# Substitutions in an antibody Fv against a TIGR04076 family protein

The target, a TIGR04076 family protein from Sporocytophaga (possibly one domain of it): METTQTYLKEIFATDQGAVYQCDKEGNFLLDFAGQTSAFKFPCFFALRKRINQIDLAKMISNPDTSSDIEIICPCGSNRVFVLNTMEIIQLKDLLNGAKVMMELNSILFERLYRVAV

The starting Fv, with each chain numbered sequentially: VH: DVQLQESGPSLVKPSQTLSLTCSVTGDSIGNYPFSWIRKFPGNRLEYMGYVGSRVYTYYNPSLKSRISITRDTSKNQYYLDLNSVTTEDTATYYCANLELDYWGQGTLVTVSA VL: DIVLTQSPATLSVTPGNSVSLSCRASQSINNQLHWYQQKSHESPRLLIKYASESVSGIPSRFRGRGRGTRFRLSINSVETEDFGMYFCQQSNRNPWTFGGGTKLEIK

The two are predicted to dock like this:
């Protein structure tokens, strides 16, 4: 009999936030910028892709008075992130680190399963 | 079959530090985040904060810098320290996981002279 | 902080009847609203997560609905073991907050 309860385990964290994954339900919880947001796999990776597509160099080099903000509405949801350039950097680091940790964990599982005694 | 159990003193004097332990049995605490919650007389619940693995700990701003939540993976325990307590900190204290679906039994802490 | 306002504060009901409890949020919390039951001298027990998702081991007479700022917990055919306190809790924004509770008592 397996447990009937769900677990959120930390995948990656920085000083500005953390990403948790529910093993049982495949959900992610993102704690960032005073907000906690739940995502399914497709929406989480869509958010990461979107944040990585932001041209920070263009934003930083732009002399326009109103170009320091980016608005992100992931997966067509009511969730809205209104981010300045520092927050974009911080969220990018957090989501990319989480992806790396998920990839490392997948590689370790595959190696342990195939070669473990 | 994860079980959570709070322990610590039931009586603390004003201006002292309230220190509680949450002991986890049935599984390793590993990198799972755990929370502290308290219930005041009159049935008001307050989320106090949580600790993750090592770099991110969240505290309710209402507790300002009086609160510290820490962990010891070798003992499979989480800890609450609340500094400079007053009678208004009298409450039943609960430990729980982050999603608040596993709760300990709770421990009543009274702050009085 | 997001304020959760529960109504009524006390709800008296004869066992066998159905009831509905209200929780309202001061701003949109999407579906990140959870319901708890707490009986005397017990710890809170999760009844419904994410507004309407069932929790294993909870009787099907407990159902939740809502989104945004308005949420309801329904209890069909209240049983004597259902009397106690009911709290809503939001996980949308830090700090997470609880409602003031609804006491369900025998009429």

All structures here, and all verdicts on whether a change helps, harms or leaves binding alone, come from computation rather than measurement.

## Trial 1

The heavy chain takes phenylalanine in place of Tyr32, leucine in place of Tyr50 and lysine in place of Tyr56. Tyr32 lies against target residues 7–9. Tyr50 hydrogen-bonds to the target's Tyr20 and Asp31, while Tyr56 covers target residues 15–18 and also bonds to Asp31.

The variant is predicted to bind worse than the starting design, which remains the incumbent. It has no reliable placement on the target, and the three effects cannot be separated.

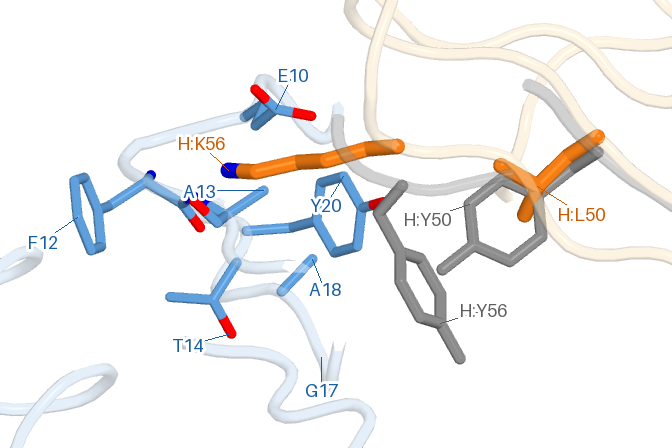
Heavy Lys56 and Leu50, overlaid on the earlier pose near target Ala18 and Tyr20, with old side chains gray, new ones orange and target residues blue. The close-ups each come from a single predicted structure, whose polar contacts are dashed; the description keeps to bonds found in a majority of the models.

## Trial 2

Threonine goes in place of heavy Tyr56 alone, the CDR-H2 residue spanning target residues 15–18 and Asp31.

Binding is predicted to be worse, and the pose is uncertain. Threonine keeps a hydroxyl, but is probably too short to cover this surface and reach the aspartate.

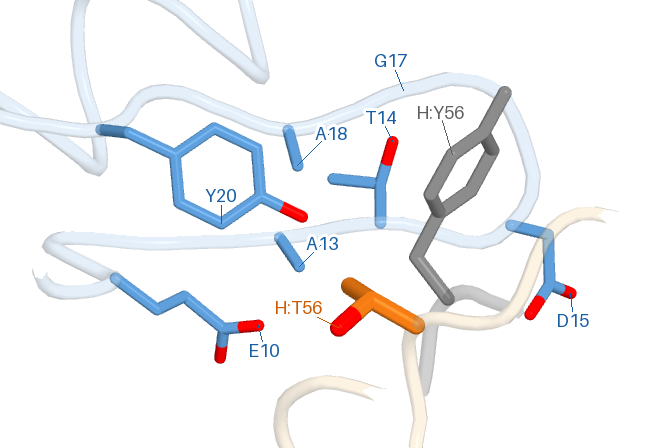
Threonine in place of heavy Tyr56, overlaid on the earlier pose near target Gly17 and Ala18.

## Trial 3

Histidine in place of heavy Tyr56 accompanies glycine in place of light Asn92 and leucine in place of light Arg93. In CDR-L3, Asn92 makes a backbone hydrogen bond with the target's Thr36, and Arg93 rests on its Gln35.

This combination is predicted to bind worse, with no dependable pose. Histidine's smaller ring may be a poor stand-in for tyrosine, though either light substitution could be responsible.

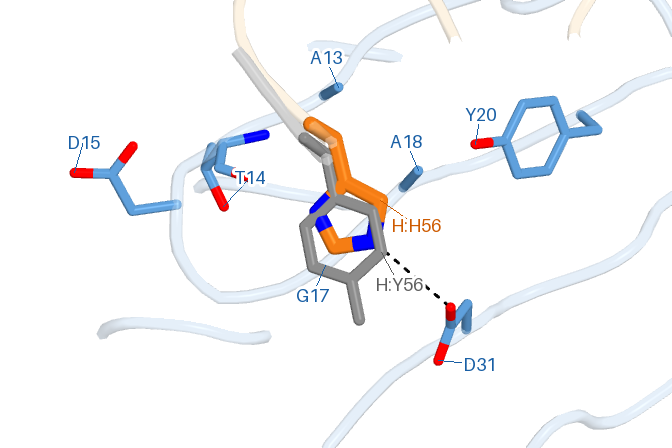
Histidine in place of heavy Tyr56, near target Ala18 and Asp31.

## Trial 4

The heavy chain receives threonine in place of Asn31, phenylalanine in place of Leu98 and glycine in place of Glu99. Asn31 and Glu99 bond to the target backbone at Glu10 and Leu8 respectively. Leu98 nestles among the target's Leu8, Tyr20 and Leu29.

The result is predicted to bind worse and cannot be positioned with confidence. Crowding by phenylalanine and a looser CDR-H3 from glycine are both possible causes.

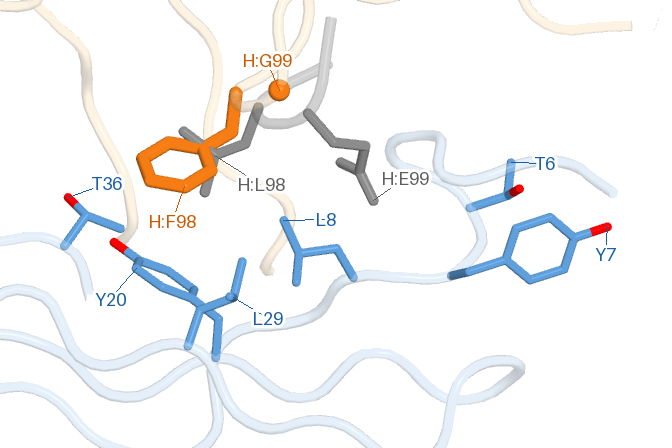
Heavy Phe98 and Gly99, near target Leu8, Tyr20 and Leu29.

## Trial 5

Aspartate goes in place of light Ser56, a CDR-L2 residue that grazes the target's Thr4.

The variant is predicted to bind about as well as the incumbent, which stays. Aspartate makes the same marginal contact, so its charge apparently matters little here.

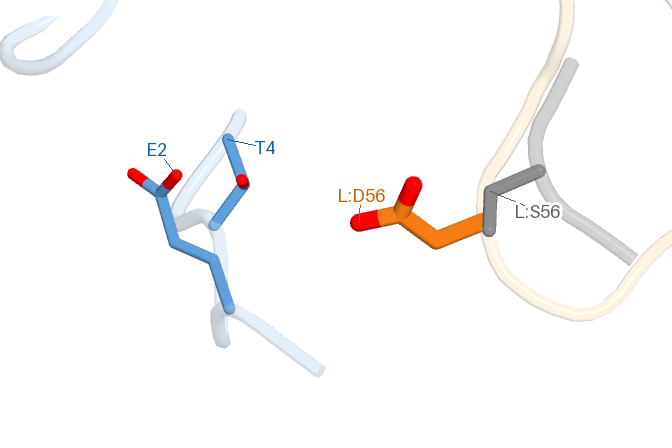
Aspartate in place of light Ser56, near target Glu2 and Thr4.

## Trial 6

Threonine in place of heavy Leu98 alters the contact with the target's Leu8, Tyr20 and Leu29.

The prediction is for worse binding, without a trustworthy pose. A likely reason is that a polar hydroxyl suits this hydrophobic patch poorly.

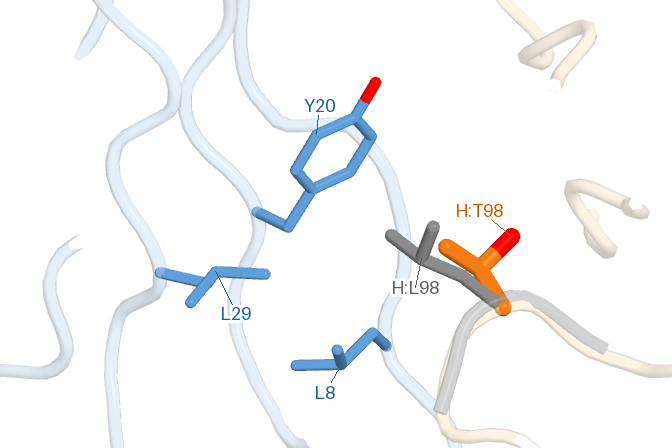
Threonine in place of heavy Leu98, overlaid on the earlier pose near target Leu8, Tyr20 and Leu29.

## Trial 7

Threonine goes in place of heavy Asn97, a CDR-H3 residue that only brushes the target's Thr6.

This design is predicted to bind better and becomes the incumbent. Thr97 lies against the target's Tyr7, where its methyl group may offer the ring a nonpolar surface that asparagine lacks.

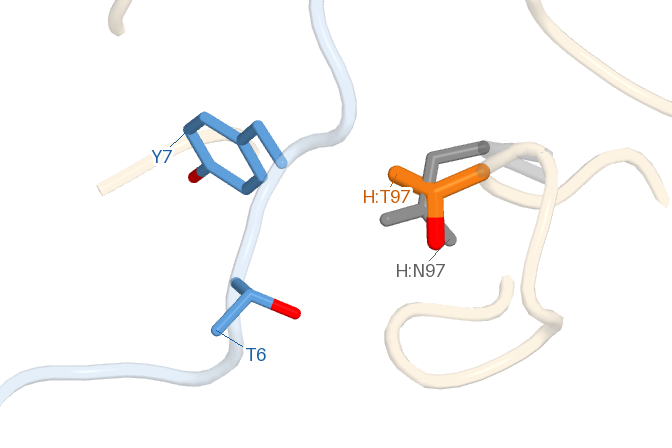
Threonine in place of heavy Asn97, near target Thr6 and Tyr7.

## Trial 8

Arginine goes in place of heavy Tyr50, which leans on the target's Tyr20 and hydrogen-bonds to both it and Asp31.

Predicted to bind far better, the variant takes over as incumbent. Arg50 gives up Tyr20 but forms a salt bridge with the target's Asp31, and this charge pairing probably drives the gain. Other contacts rearrange: heavy Pro33 reaches the target's Lys9, light Gln32 bonds to the backbone of its Ala38, and light Arg93 no longer crowds the like-charged target Arg79.

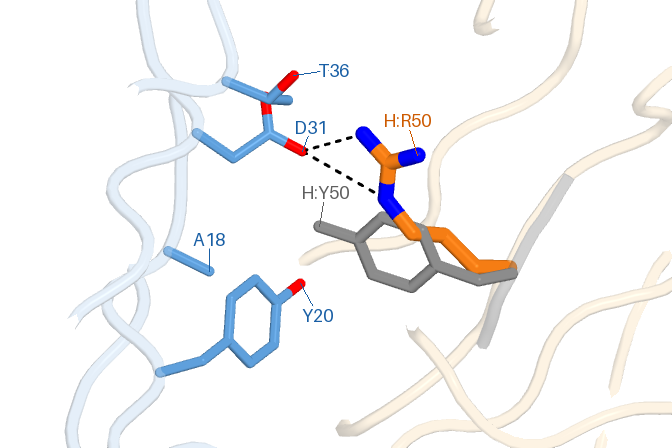
Arginine in place of heavy Tyr50, near target Tyr20 and Asp31.

## Trial 9

Threonine goes in place of heavy Tyr58, a CDR-H2 residue with no persistent target contact.

The variant is predicted to bind far worse. Thr58 makes no lasting contact either, but the pose moves and heavy-chain contacts with the target's Leu8 and Lys9 disappear. Direct contacts do not explain this; the tyrosine may support neighbouring binder residues.

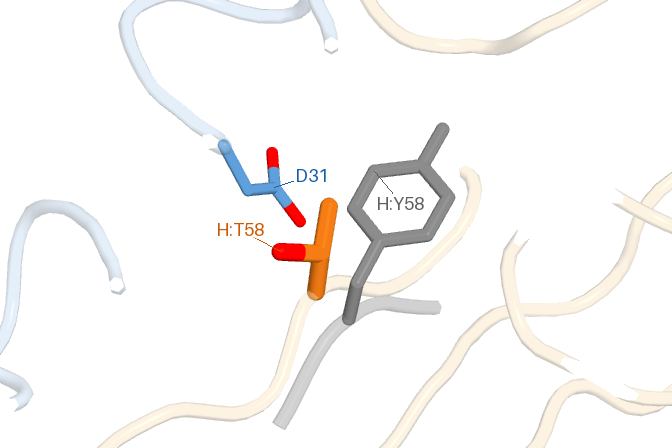
Threonine in place of heavy Tyr58, near target Asp31.

## Trial 10

The heavy chain takes glutamate in place of Pro33, leucine in place of Val55 and tryptophan in place of Asp101. Pro33 touches the target's Lys9 and Tyr20, Val55 sits on its Ala13 and Thr14, and Asp101 skims its Thr6 and Tyr7.

Far worse binding is predicted. Glu33 bonds to the backbone of the target's Glu10 but brings two negative charges together. Leu55 only grazes target Asp15, while Trp101 settles on target Thr6. Repulsion and lost packing plausibly contribute, though no substitution is isolated.

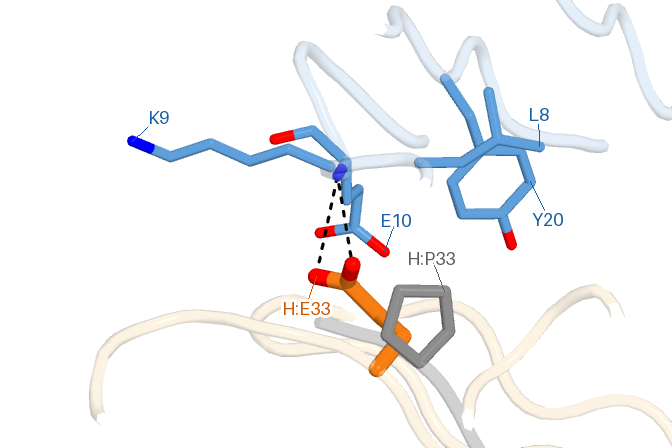
Glutamate in place of heavy Pro33, near target Lys9, Glu10 and Tyr20.

## Trial 11

Lysine in place of heavy Thr57 joins leucine in place of light Asn30 and aspartate in place of light Ser56. Only Asn30, in CDR-L1, has even a faint steady contact, with the target's Ser77 and Arg79.

The variant is predicted to bind better, and all three substitutions enter the incumbent. Leu30 rests against the target's Asn78 and Arg79, and light Gln32 and Asn92 gain hydrogen bonds to that arginine. Lys57 makes no steady contact, and Asp56 merely brushes target Thr3 and Thr4. Better packing along this target loop is a plausible explanation, but leucine's share is untested.

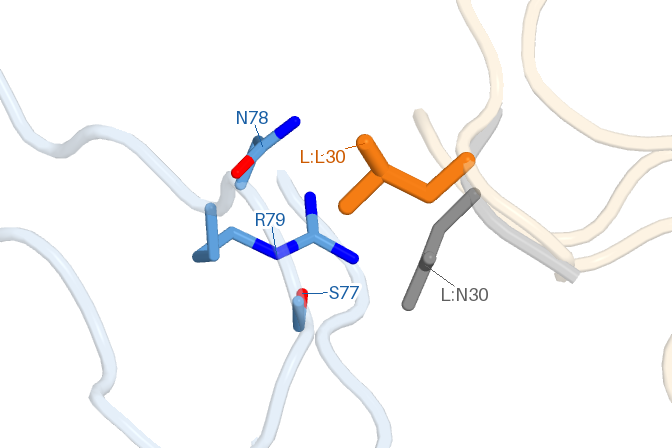
Leucine in place of light Asn30, near target Asn78 and Arg79.

## Trial 12

Leucine goes in place of heavy Asp27, glutamine in place of heavy Leu98 and threonine in place of light Ser91. Asp27 skims the target's Tyr7, Leu98 contacts its Leu8 and Tyr20, and Ser91 has a backbone-mediated hydrogen bond to its Thr36.

Together they are predicted to bind far worse. Leu27 gains packing against Tyr7, but Gln98 loses Leu8 and Thr91 loses the bond to Thr36. A polar residue at heavy 98 is suspect, as in trial 6, although the blame may be shared.

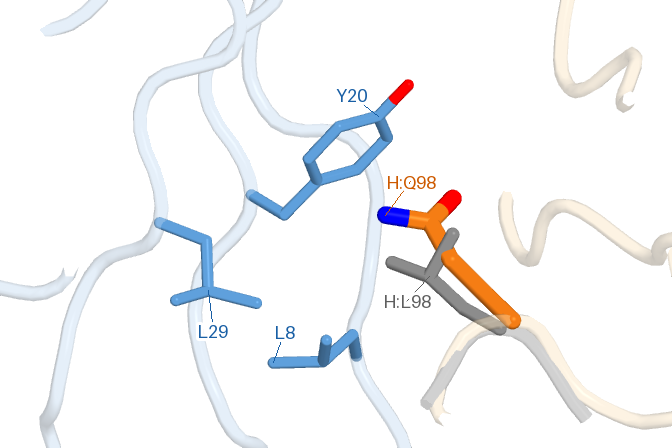
Glutamine in place of heavy Leu98, near target Leu8 and Tyr20.

## Trial 13

Tyrosine returns in place of heavy Arg50, the salt-bridge partner of the target's Asp31.

This reversal is predicted to bind far worse. Tyr50 recovers its hydrogen bonds to target Tyr20 and Asp31, but heavy Pro33 loses target Lys9 and light Gln32 loses target Ala38. Arginine thus prevails in two backgrounds, supporting the inference that a charged partner suits Asp31 better.

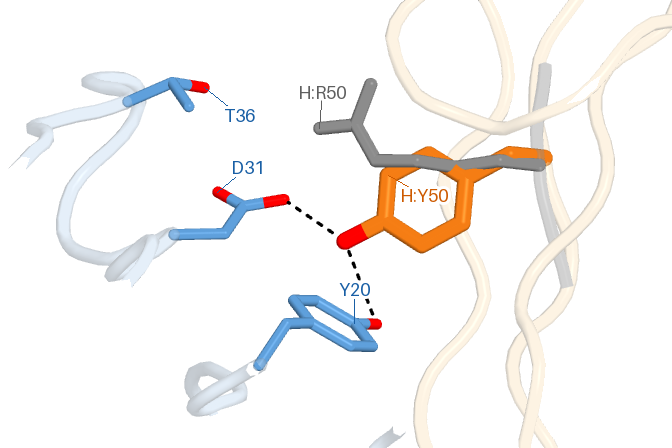
Tyrosine in place of heavy Arg50, near target Tyr20 and Asp31.

## Trial 14

Aspartate goes in place of light Ser91, which has a backbone-mediated bond to the target's Thr36.

The design is predicted to bind worse. That bond survives, but light Asn92 loses its bond to the target's Arg79. The contacts give no clear cause, though a carboxylate may be costly to bury near the target's Leu29.

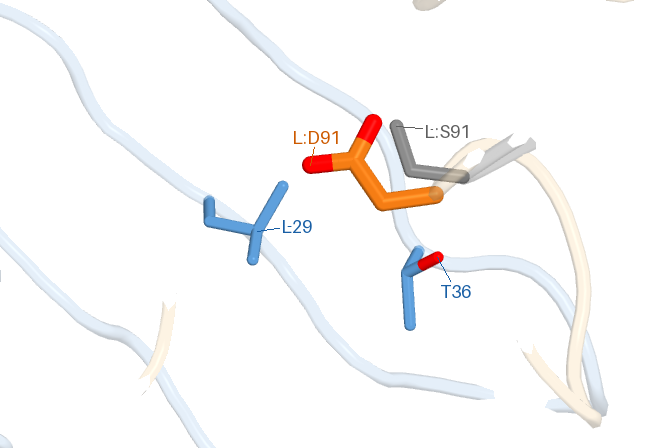
Aspartate in place of light Ser91, near target Leu29 and Thr36.

## Trial 15

Leucine goes in place of heavy Tyr56, which now covers target residues 16–18 and bonds to Asp31.

Binding is predicted to be far worse, and no convincing pose emerges. Hydrophobic bulk alone seems insufficient, since leucine offers neither a flat ring nor a hydroxyl.

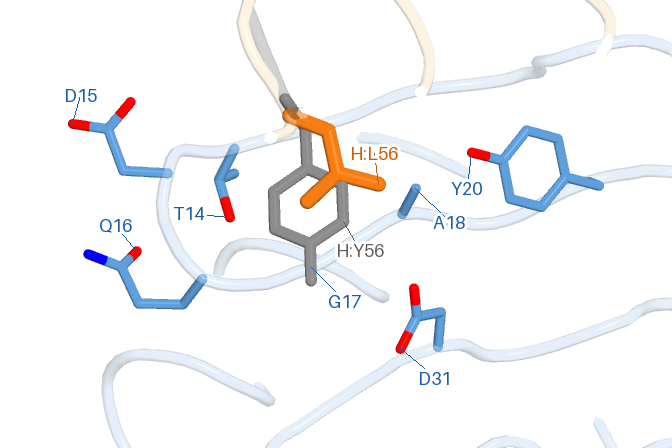
Leucine in place of heavy Tyr56, near target Gly17, Ala18 and Asp31.

## Trial 16

Valine goes in place of heavy Leu98, which touches the target's Leu8 and Tyr20.

Predicted binding is essentially unchanged, and the incumbent keeps leucine. Val98 retains only the Leu8 contact. Threonine, of similar shape, fared worse in an earlier background, suggesting that nonpolar character matters more here than length.

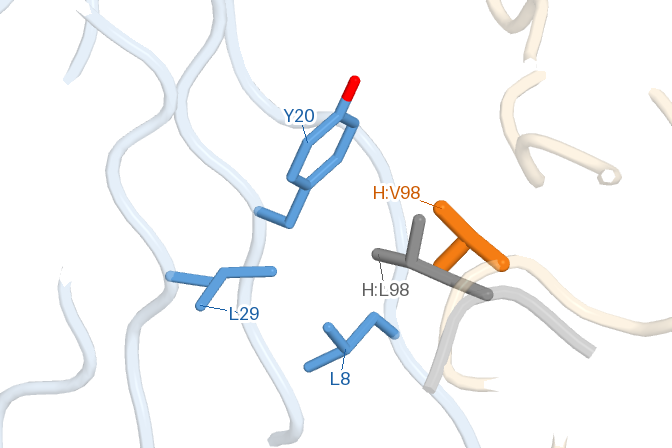
Valine in place of heavy Leu98, near target Leu8 and Tyr20.

## Trial 17

Glutamine goes in place of heavy Tyr56, alanine in place of heavy Tyr102 and glutamate in place of light Asp56. Tyr56 holds target residues 16–18 and Asp31. Tyr102 lies on the target's Gln5 and Tyr7 and bonds to its Thr3 backbone, while Asp56 brushes its Thr3 and Thr4.

The variant is predicted to bind far worse. Gln56 and Ala102 make only glancing contacts, light Glu56 makes no steady one, and heavy Val55 loses the target's Ala13 and Thr14. Removing two broad aromatic surfaces probably explains much of the decline.

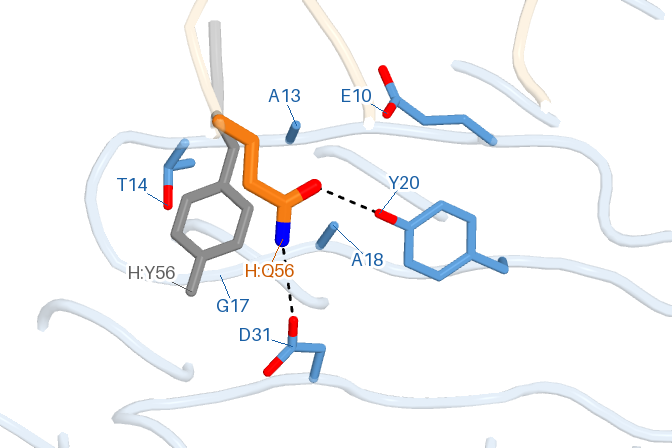
Glutamine in place of heavy Tyr56, near target Gly17, Ala18 and Asp31.

## The resulting design and its lessons

The best design is the incumbent from trial 11, with heavy Arg50, Lys57 and Thr97 and light Leu30 and Asp56. It is predicted to bind far better than the starting Fv, with a confidently modelled interface.

Its sequence: VH: DVQLQESGPSLVKPSQTLSLTCSVTGDSIGNYPFSWIRKFPGNRLEYMGRVGSRVYKYYNPSLKSRISITRDTSKNQYYLDLNSVTTEDTATYYCATLELDYWGQGTLVTVSA VL: DIVLTQSPATLSVTPGNSVSLSCRASQSILNQLHWYQQKSHESPRLLIKYASESVDGIPSRFRGRGRGTRFRLSINSVETEDFGMYFCQQSNRNPWTFGGGTKLEIK

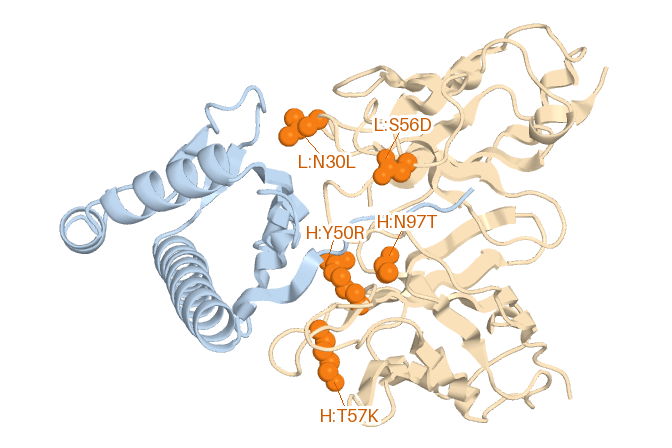
The final complex, with the target pale blue, the binder pale orange and side chains that differ from the start as orange spheres.

The predictions favor surrounding the target's Asp31 with a positive arginine at heavy 50 and a tyrosine at heavy 56, whose ring also covers target residues 16–18. They favor leucine or valine at heavy 98 against target Leu8, threonine at heavy 97 against target Tyr7, and retaining heavy Tyr58 despite its lack of direct contact.

In the light chain, CDR-L3 supplies hydrogen bonds to target Gly34 and Thr36, with serine preferred over aspartate at position 91. Leucine at light 30 appears to suit the target's Arg79 loop, though it was tested only in combination, and light 56 accepts serine or aspartate.

The predictions argue against replacing heavy Tyr56 or Tyr58 and against polar side chains at heavy 98. More tentatively, they discourage an acid at heavy 33 beside the target's Glu10, and removing the ring at heavy 102 from the target's Gln5 and Tyr7.